Engineer: The target is an AlpA family transcriptional regulator from Desulfuromonadales, possibly just one domain: MKTQTRDNKNTETPATAEPFVSVKIAAEFLGIPENTCYKLALSRKVPSYKAGKLRRFKLSELAAWMESNRVAAGE

The starting nanobody, numbered sequentially like the target, is: DVQLVESGGGLVQAGGSLGLSCAASGTTIRNRAIGWYRQAPGKQREMVATSFPLGYTRYADSAKGRFTISRDNAKNTVYLQMNSLKPEDTAVYYCNYVLDGGFGTDEDYWGQGTQVTVSS

The two are predicted to dock like this:
Amino acid sequence: MKTQTRDNKNTETPATAEPFVSVKIAAEFLGIPENTCYKLALSRKVPSYKAGKLRRFKLSELAAWMESNRVAAGE
Amino acid sequence: DVQLVESGGGLVQAGGSLGLSCAASGTTIRNRAIGWYRQAPGKQREMVATSFPLGYTRYADSAKGRFTISRDNAKNTVYLQMNSLKPEDTAVYYCNYVLDGGFGTDEDYWGQGTQVTVSS
Repeated sequence: MKTQTRDNKNTETPATAEPFVSVKIAAEFLGIPENTCYKLALSRKVPSYKAGKLRRFKLSELAAWMESNRVAAGE
Repeated sequence: DVQLVESGGGLVQAGGSLGLSCAASGTTIRNRAIGWYRQAPGKQREMVATSFPLGYTRYADSAKGRFTISRDNAKNTVYLQMNSLKPEDTAVYYCNYVLDGGFGTDEDYWGQGTQVTVSS
């Protein structure tokens, strides 16, 4: 799965109002099944937030997590 | 009451281009995931492209390099620019909006669809 980070806020003061998204949206973003995304969050392998009984996510943190899992070609 | 209205479909020759629009009402799209799906006769509906908040996007393998999804938050509209069209892109294209209600409460909204036909 690939995500595009066009329109980065790298030239200005960061907005702190990034929305939280549900497990369904997070899973769609990552291109993985919803149950897989939930299990990764429970095992603390993907960044998440607890809101009572709900799991919430920030897309910017999921994008960074995917980048940290990059496997370079030809290495 | 959320409504999604697709437009821009039509008949185009293989190798051609077509731009689709999805105008949303009853909600704002700024903080929402909105995507394009398609369904060809006898096939299951499949994701084509999804626009996420903050400019993130995701594409199906069949769309990468040929289609571009974009959004205009001020116009509350999402666009799909389709280039290098092939006959296998022939389908009804649907706009989809997911209401982020949390676990077990997310709700999908769909437009009525717009037909895209690519002739060889």

Analyst: All structures and outcomes here are computed, and no experiment confirms them.

Engineer: The first trial is Phe103 to Trp in the binder's CDR3, where Phe grazes target Leu54. Is the predicted effect on binding a gain, a loss or neutral?

Analyst: Neutral, so Phe stays. Trp also only grazes Leu54, and its larger ring apparently finds little more to cover.

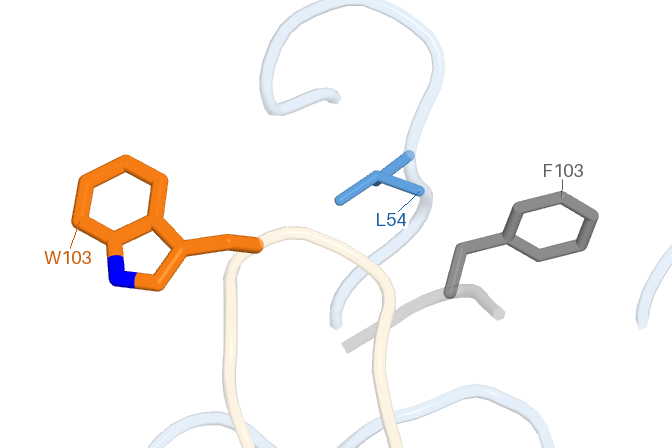
Phe103 to Trp beside target Leu54, with the old binder overlaid on the new pose, the old side chain gray, the new orange and the target blue. The close-ups each come from a single predicted structure, whose polar contacts are dashed; some don't hold up in repeat predictions, and the text doesn't count them.

Engineer: Next come Asn31 to Ile in CDR1, Phe52 to Tyr in CDR2 and Asp106 to Leu in CDR3. On the target, Asn31 touches Pro19, Phe52 lies against Ile25, Glu28, Phe29 and Leu59, and Asp106 hydrogen-bonds to Ser22 and touches Lys24. True or false: predicted binding changes very little.

Analyst: False; it deteriorates, and no reliable pose emerges. Tyr's hydroxyl may suit that largely oily patch poorly, but any of the three could be responsible.

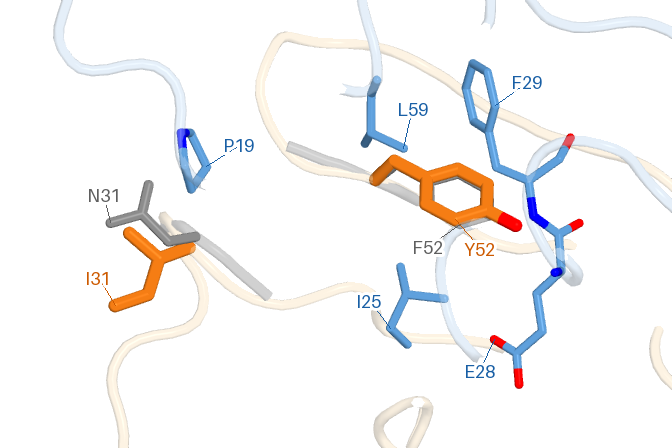
Phe52 to Tyr and Asn31 to Ile, overlaid on the earlier pose near target Pro19, Ile25, Phe29 and Leu59.

Engineer: In CDR2, take Tyr56 to His, Thr57 to His and Arg58 to Asn. Tyr56 rests on target Phe29, Leu59 and Ala63, Thr57 brushes Thr3, and Arg58 meets Phe29 and Gly31. Would this be expected to mature affinity?

Analyst: No, predicted affinity erodes, and the pose is uncertain. Shorter, polar side chains at 56 and 58 may leave target Phe29 poorly covered.

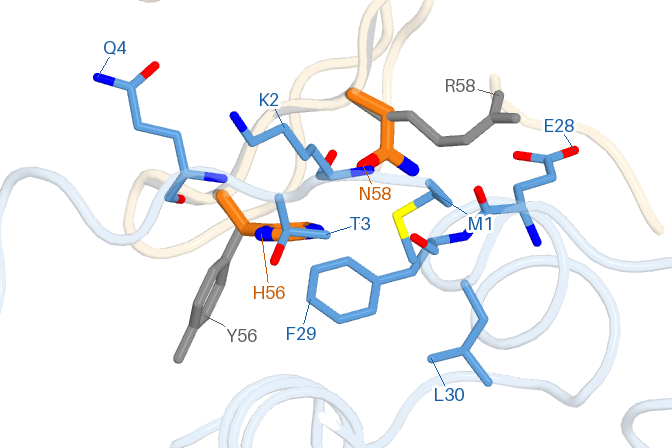
Tyr56 to His and Arg58 to Asn, overlaid on the earlier pose near target Thr3, Glu28 and Phe29.

Engineer: Ala33 in CDR1 touches target Ile25. Is the target predicted to be bound less tightly after Ala33 to Thr?

Analyst: No, more tightly, making this the running best. Thr still touches Ile25 and perhaps fills the space better. The contacts don't explain the gain, since binder Val98 loses target Lys24 and binder Asp100 loses its hydrogen bond to the target's Ser22 backbone.

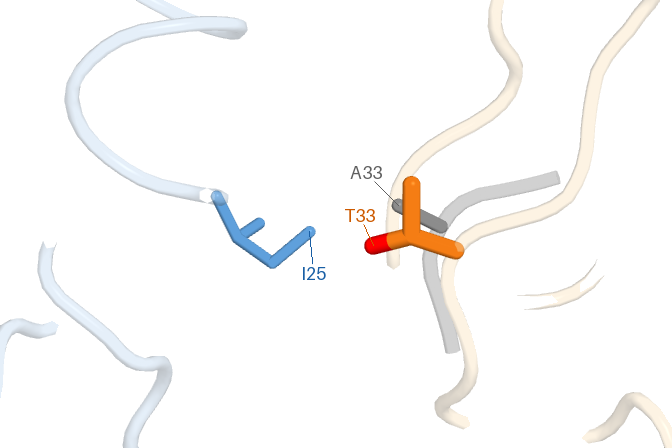
Ala33 to Thr beside target Ile25.

Engineer: CDR2's Pro53 sits against target Pro19 and Leu59, and CDR3's Gly104 skims target Leu54. Sort Pro53 to Glu with Gly104 to Ser by prediction: stronger binder, weaker binder or no change.

Analyst: Weaker binder, with no dependable pose. A charge beside those nonpolar residues could be costly, though Ser104 may share the blame.

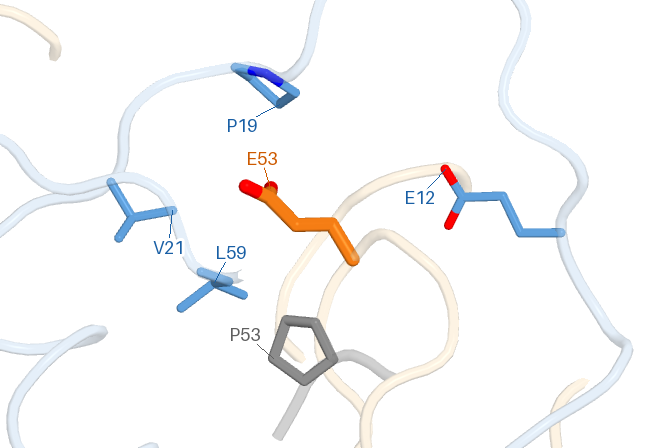
Pro53 to Glu near target Glu12, Pro19, Val21 and Leu59.

Engineer: Asp100 in CDR3 forms a salt bridge with target Arg56. Asp100 to Glu: keep or toss, on predicted binding?

Analyst: Either; it is about level, and Asp stays. The pose shifts, and Glu touches target Val21 and Ile25 and hydrogen-bonds to the Ser22 backbone, which may offset the lost bridge.

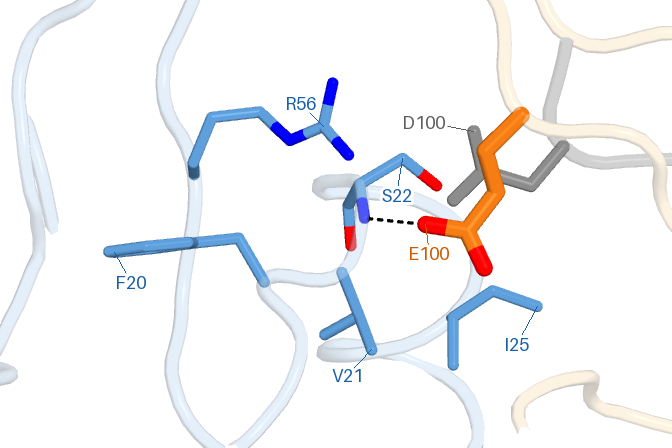
Asp100 to Glu among target Val21, Ser22, Ile25 and Arg56.

Engineer: Now Thr50 to Asn, Leu54 to Ile and Tyr56 to Ser, all in CDR2. Thr50 hydrogen-bonds to target Glu28, Leu54 touches Glu18, and Tyr56 covers Phe29, Leu59, Ser60 and Ala63. How would you label the predicted effect?

Analyst: A large loss, without a trustworthy pose. Ser cannot cover what an aromatic ring does, a plausible cause that these combined substitutions don't isolate.

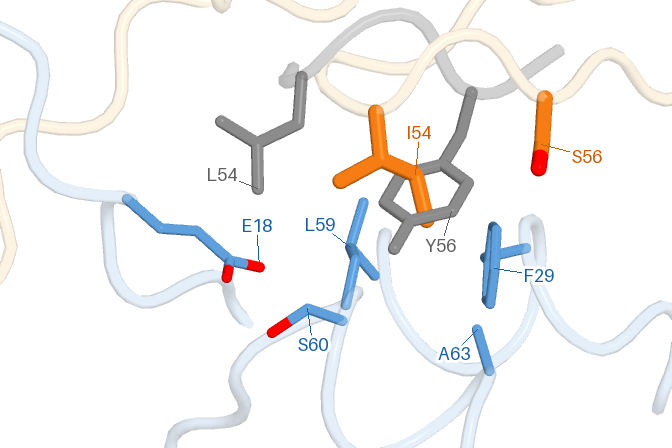
Tyr56 to Ser and Leu54 to Ile near target Glu18, Phe29, Leu59 and Ala63.

Engineer: Try Tyr56 to Trp, on that same patch, with Asp100 to Asn, at the bridge to target Arg56. True or false: modelled binding stays close to the running best.

Analyst: False; it worsens. The pose moves, Trp retains target Phe29 and Ala63 but loses Leu59 and Ser60, and uncharged Asn only skirts Phe20, Val21, Ser22 and Arg56. Either weakened anchor could explain it.

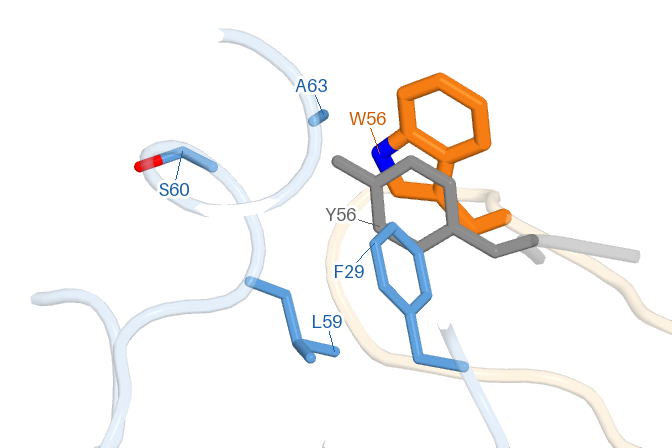
Tyr56 to Trp against target Phe29, Leu59, Ser60 and Ala63.

Engineer: What about Thr33 to Ile, Phe52 to Asp and Asp106 to Tyr? Thr33 touches target Ile25, Phe52 fills the patch around Phe29, and Asp106 engages Ser22 and Lys24. Is that affinity maturation, as modelled?

Analyst: No, predicted affinity falls sharply, and no pose is convincing. I suspect Asp52, which brings negative charge to oily residues and target Glu28, but the three can't be separated.

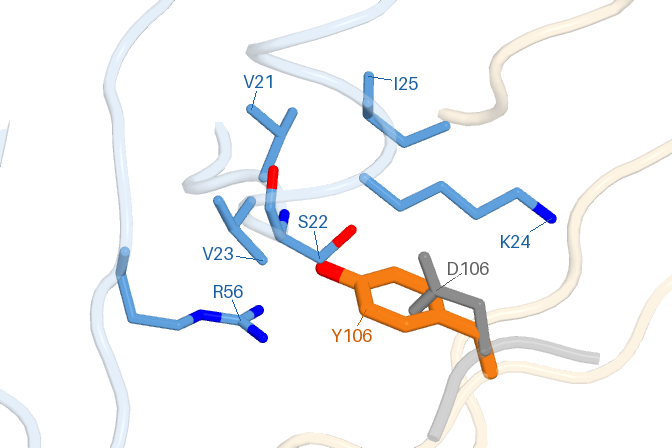
Asp106 to Tyr, overlaid on the earlier pose near target Ser22, Val23 and Lys24.

Engineer: Binder Leu54 leans on target Glu18. Should we expect a looser hold after Leu54 to Phe?

Analyst: Yes, the predicted hold is looser. Phe still touches Glu18, but binder Thr50 loses its hydrogen bond to target Glu28. The bulkier ring may nudge CDR2 out of place.

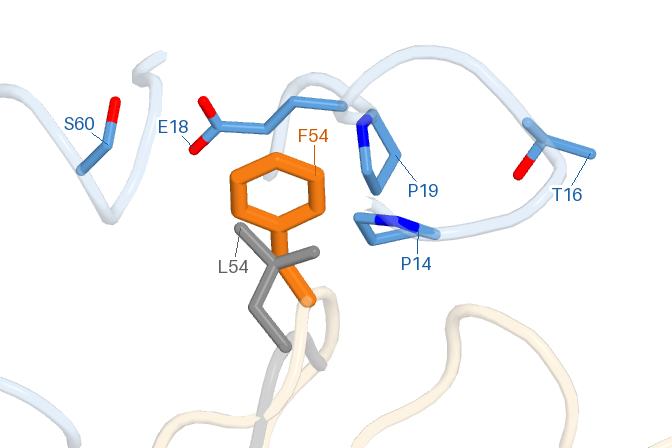
Leu54 to Phe near target Thr16, Glu18 and Pro19.

Engineer: Take Phe52 to Glu alone, where the ring meets target Ile25, Glu28, Phe29 and Leu59. Which bin does the prediction give: stronger, weaker or unchanged?

Analyst: Much weaker, with no credible pose. This isolates position 52. Glu probably forfeits hydrophobic packing and repels Glu28, consistent with the earlier Asp variant.

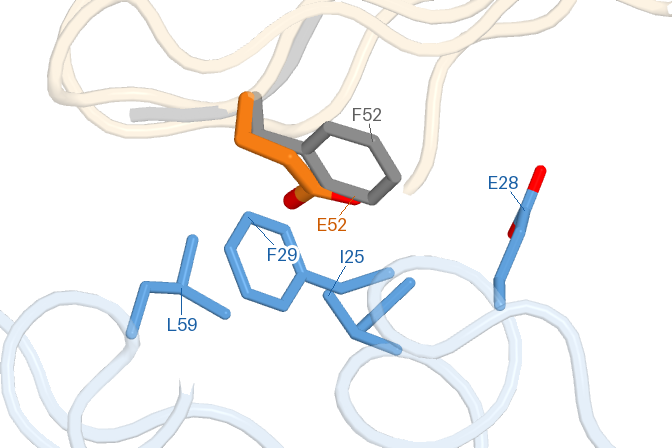
Phe52 to Glu, overlaid on the earlier pose among target Ile25, Glu28, Phe29 and Leu59.

Engineer: Next are Pro53 to Met, Val98 to Ile and Asp106 to Trp. Pro53 touches target Pro19 and Leu59, CDR3's Val98 touches Ile25, and Asp106 hydrogen-bonds to Ser22 beside Lys24. Keep or toss?

Analyst: Keep; predicted binding improves, and all three enter the running best. On the target, Met53 retains only Pro19, Ile98 adds Lys24, and Trp106 spreads across Ser22, Val23, Lys24 and Glu34. Binder Asp100 trades its salt bridge for hydrogen bonds to target Ser22, while binder Asn31 leaves Pro19. Broader packing may explain the gain, though no one substitution can claim it.

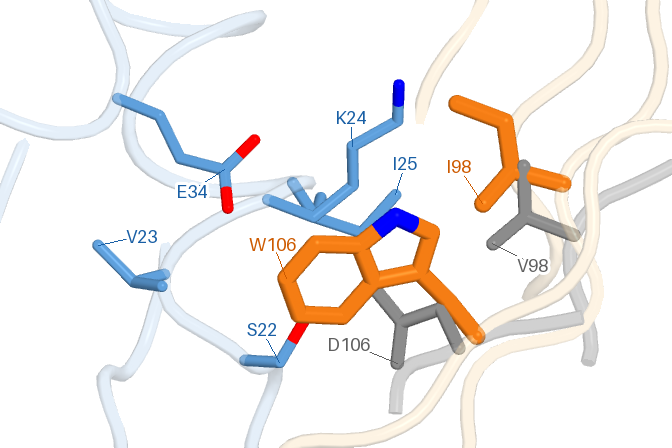
Asp106 to Trp and Val98 to Ile near target Ser22, Lys24, Ile25 and Glu34.

Engineer: In CDR3, consider Gly102 to Glu and Glu107 to Asp. Gly102 lightly touches target Phe20, Val21, Ser22 and Arg56, while Glu107 has no stable contact. Predicted gain, loss or neutral?

Analyst: Gain, and both join the running best. Neither new residue holds the target steadily, so the effect may be indirect, through loop shape or charge. Binder Trp106 gains a hydrogen bond to target Glu34, Thr50 gains contact with Glu28, and Asp100 with Val21. Meanwhile binder Tyr56 loses target Ser60, Trp106 loses Val23, and Asp108 loses its salt bridge to Lys24.

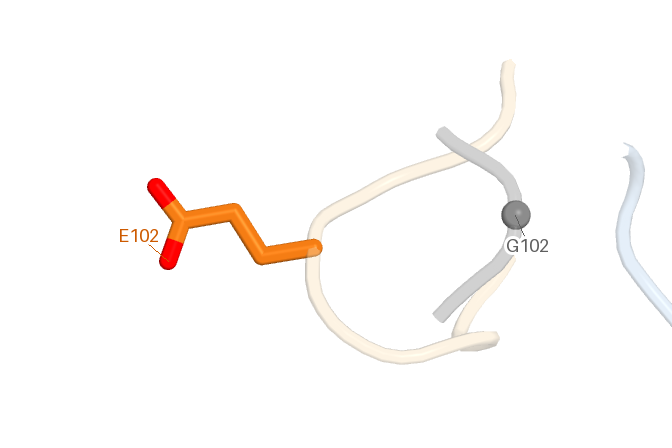
Gly102 to Glu, with the old binder overlaid on the new pose and no target residue near enough to draw.

Engineer: Now Phe103 to Trp with Gly104 to Ser. Phe103 brushes target Ala51, Leu54 and Arg56, and Gly104 brushes Ser22, Leu54, Arg55 and Arg56. True or false: predicted binding hardly moves.

Analyst: False; it declines. Both settle against target Leu54, and Ser hydrogen-bonds to the Arg55 backbone, but binder Trp106 loses target Ser22. The new contacts may pull the loop from a better position.

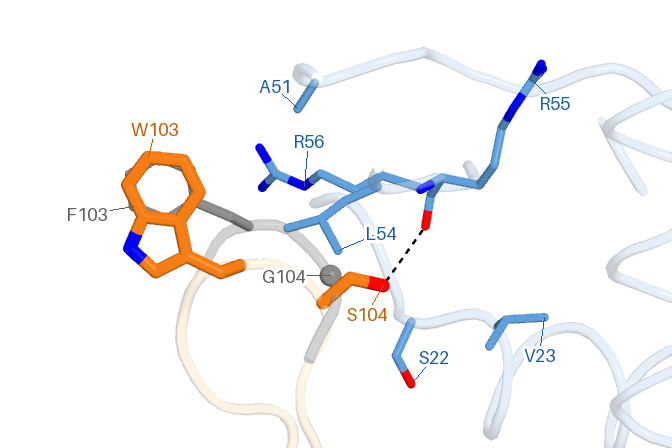
Gly104 to Ser and Phe103 to Trp near target Ser22, Leu54, Arg55 and Arg56.

Engineer: Suppose those same two substitutions come with Glu102 to Gly, where Glu has no steady contact. Would predicted affinity mature?

Analyst: No, it erodes badly. Trp103 lies on target Ala51, Leu54 and Arg56, while Gly102 grazes Arg56 and Ser104 grazes Leu54. The contacts gained when Glu102 and Asp107 arrived disappear. Only position 102 differs from the previous trial, so Glu there seems to help indirectly.

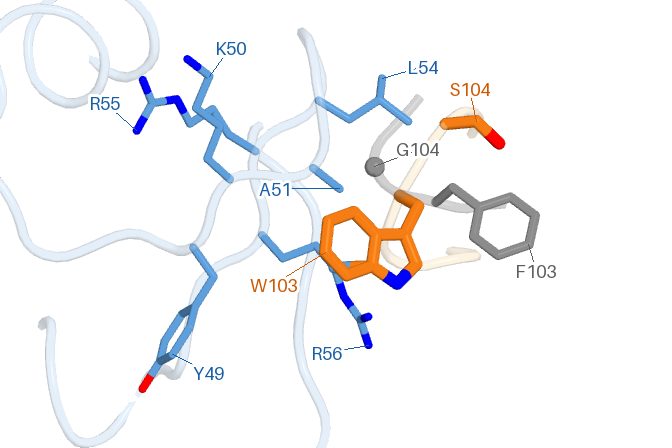
Phe103 to Trp and Gly104 to Ser near target Ala51, Leu54 and Arg56.

Engineer: Asp100 now touches target Val21, Ser22 and Ile25, hydrogen-bonding to Ser22's backbone and side chain. Is the target bound less tightly in the model after Asp100 to Asn alone?

Analyst: Yes, far less tightly by prediction, and the pose becomes unreliable. Asn replaces a charged hydrogen-bond acceptor with a donor. Since Glu was tolerated earlier, the carboxylate probably matters.

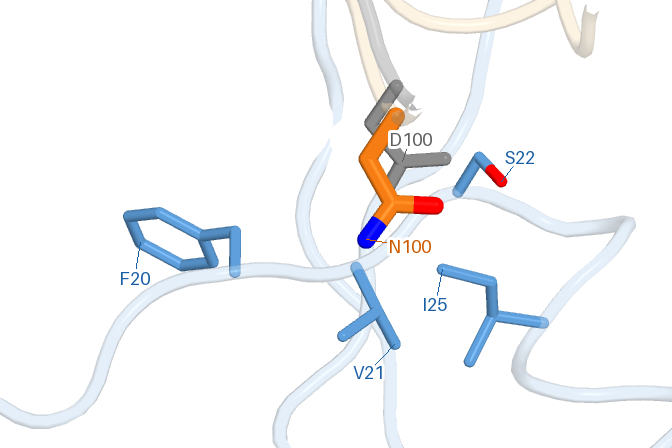
Asp100 to Asn, overlaid on the earlier pose near target Val21, Ser22 and Ile25.

Engineer: Phe103 still brushes target Ala51, Leu54 and Arg56. Where does Phe103 to Trp alone fall on this running best: predicted stronger, weaker or unchanged?

Analyst: Essentially unchanged, so Phe remains. Trp sits against Ala51 and Arg56 without evident benefit. That implicates Ser104, alone or alongside Trp, in the pair's earlier loss.

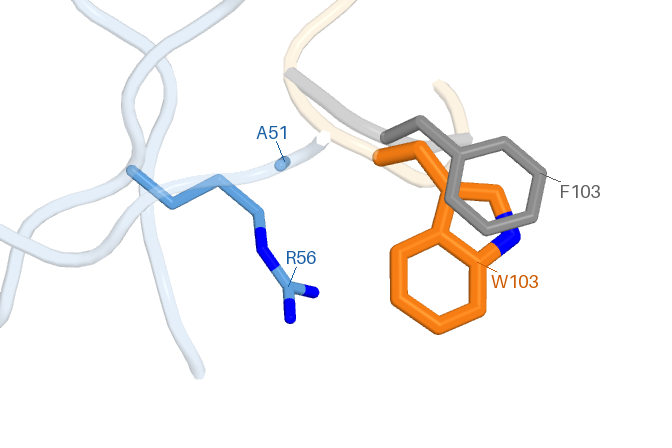
Phe103 to Trp beside target Ala51 and Arg56.

Engineer: Thr33 touches target Ile25, and CDR3's Asp108 just reaches target Lys24. Thr33 to Lys with Asp108 to Asn: keep or toss?

Analyst: Toss; predicted binding worsens greatly. Lys retains Ile25 and forms a salt bridge with target Glu28, while Asn108 has no lasting contact. Binder Thr50 loses its packing against Glu28, Arg58 loses target Gly31, and Trp106 loses its hydrogen bond to Glu34. Lys may crowd its neighbors, though removing Asp108's charge could also hurt.

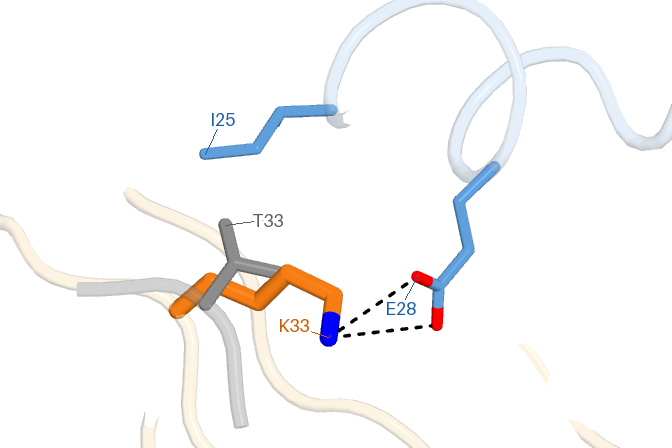
Thr33 to Lys beside target Ile25 and Glu28.

Engineer: Gly104 skims target Ser22, Leu54, Arg55 and Arg56. What label does the prediction give Gly104 to Phe?

Analyst: Neutral, and Gly stays. Phe nestles against target Phe20, Val21, Ser22 and Arg56, and binder Tyr56 regains target Ser60. Bulk evidently fits here, but the contacts don't show why it brings no gain.

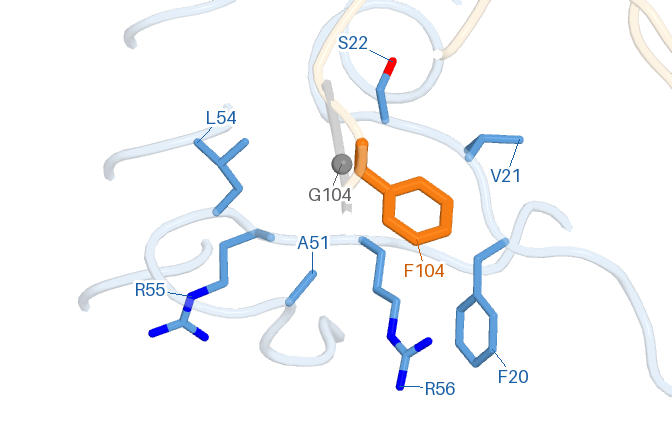
Gly104 to Phe near target Phe20, Val21, Ser22 and Arg56.

Engineer: Which design is best overall?

Analyst: The one carrying Thr33, Met53, Ile98, Glu102, Trp106 and Asp107. It is predicted to bind far better than the start, with moderate confidence in the interface: DVQLVESGGGLVQAGGSLGLSCAASGTTIRNRTIGWYRQAPGKQREMVATSFMLGYTRYADSAKGRFTISRDNAKNTVYLQMNSLKPEDTAVYYCNYILDGEFGTWDDYWGQGTQVTVSS

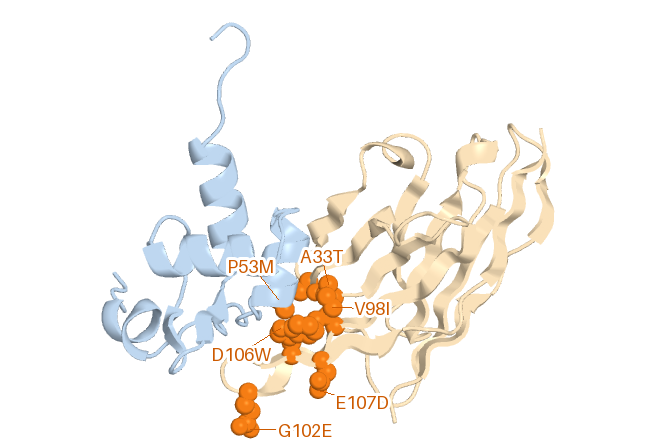
The final complex, with the target pale blue, the binder pale orange and side chains that differ from the start as orange spheres.

Engineer: What does this target want from a binder?

Analyst: The predictions favor hydrophobic cover for the target's helical Ile25, Phe29, Leu59 and Ala63, supplied by aromatic Phe52 and Tyr56, compact Thr33 and aliphatic Ile98. Around that patch, binder Tyr37, Thr50 and Arg58 hydrogen-bond to target Glu28, while Met53 and Leu54 meet target Pro19 and Glu18.

In CDR3, they favor a carboxylate at 100 to accept hydrogen bonds from target Ser22, and Glu at 102, apparently as indirect support. Trp106 spans target Ser22, Lys24 and Glu34, though its benefit appears only in combination.

They argue against an acid at binder position 52, Phe at 54 and Asn at 100, and more tentatively against replacing Tyr56 or introducing Lys33 or Ser104. Larger side chains at 103 or 104 add contacts without improving predicted binding.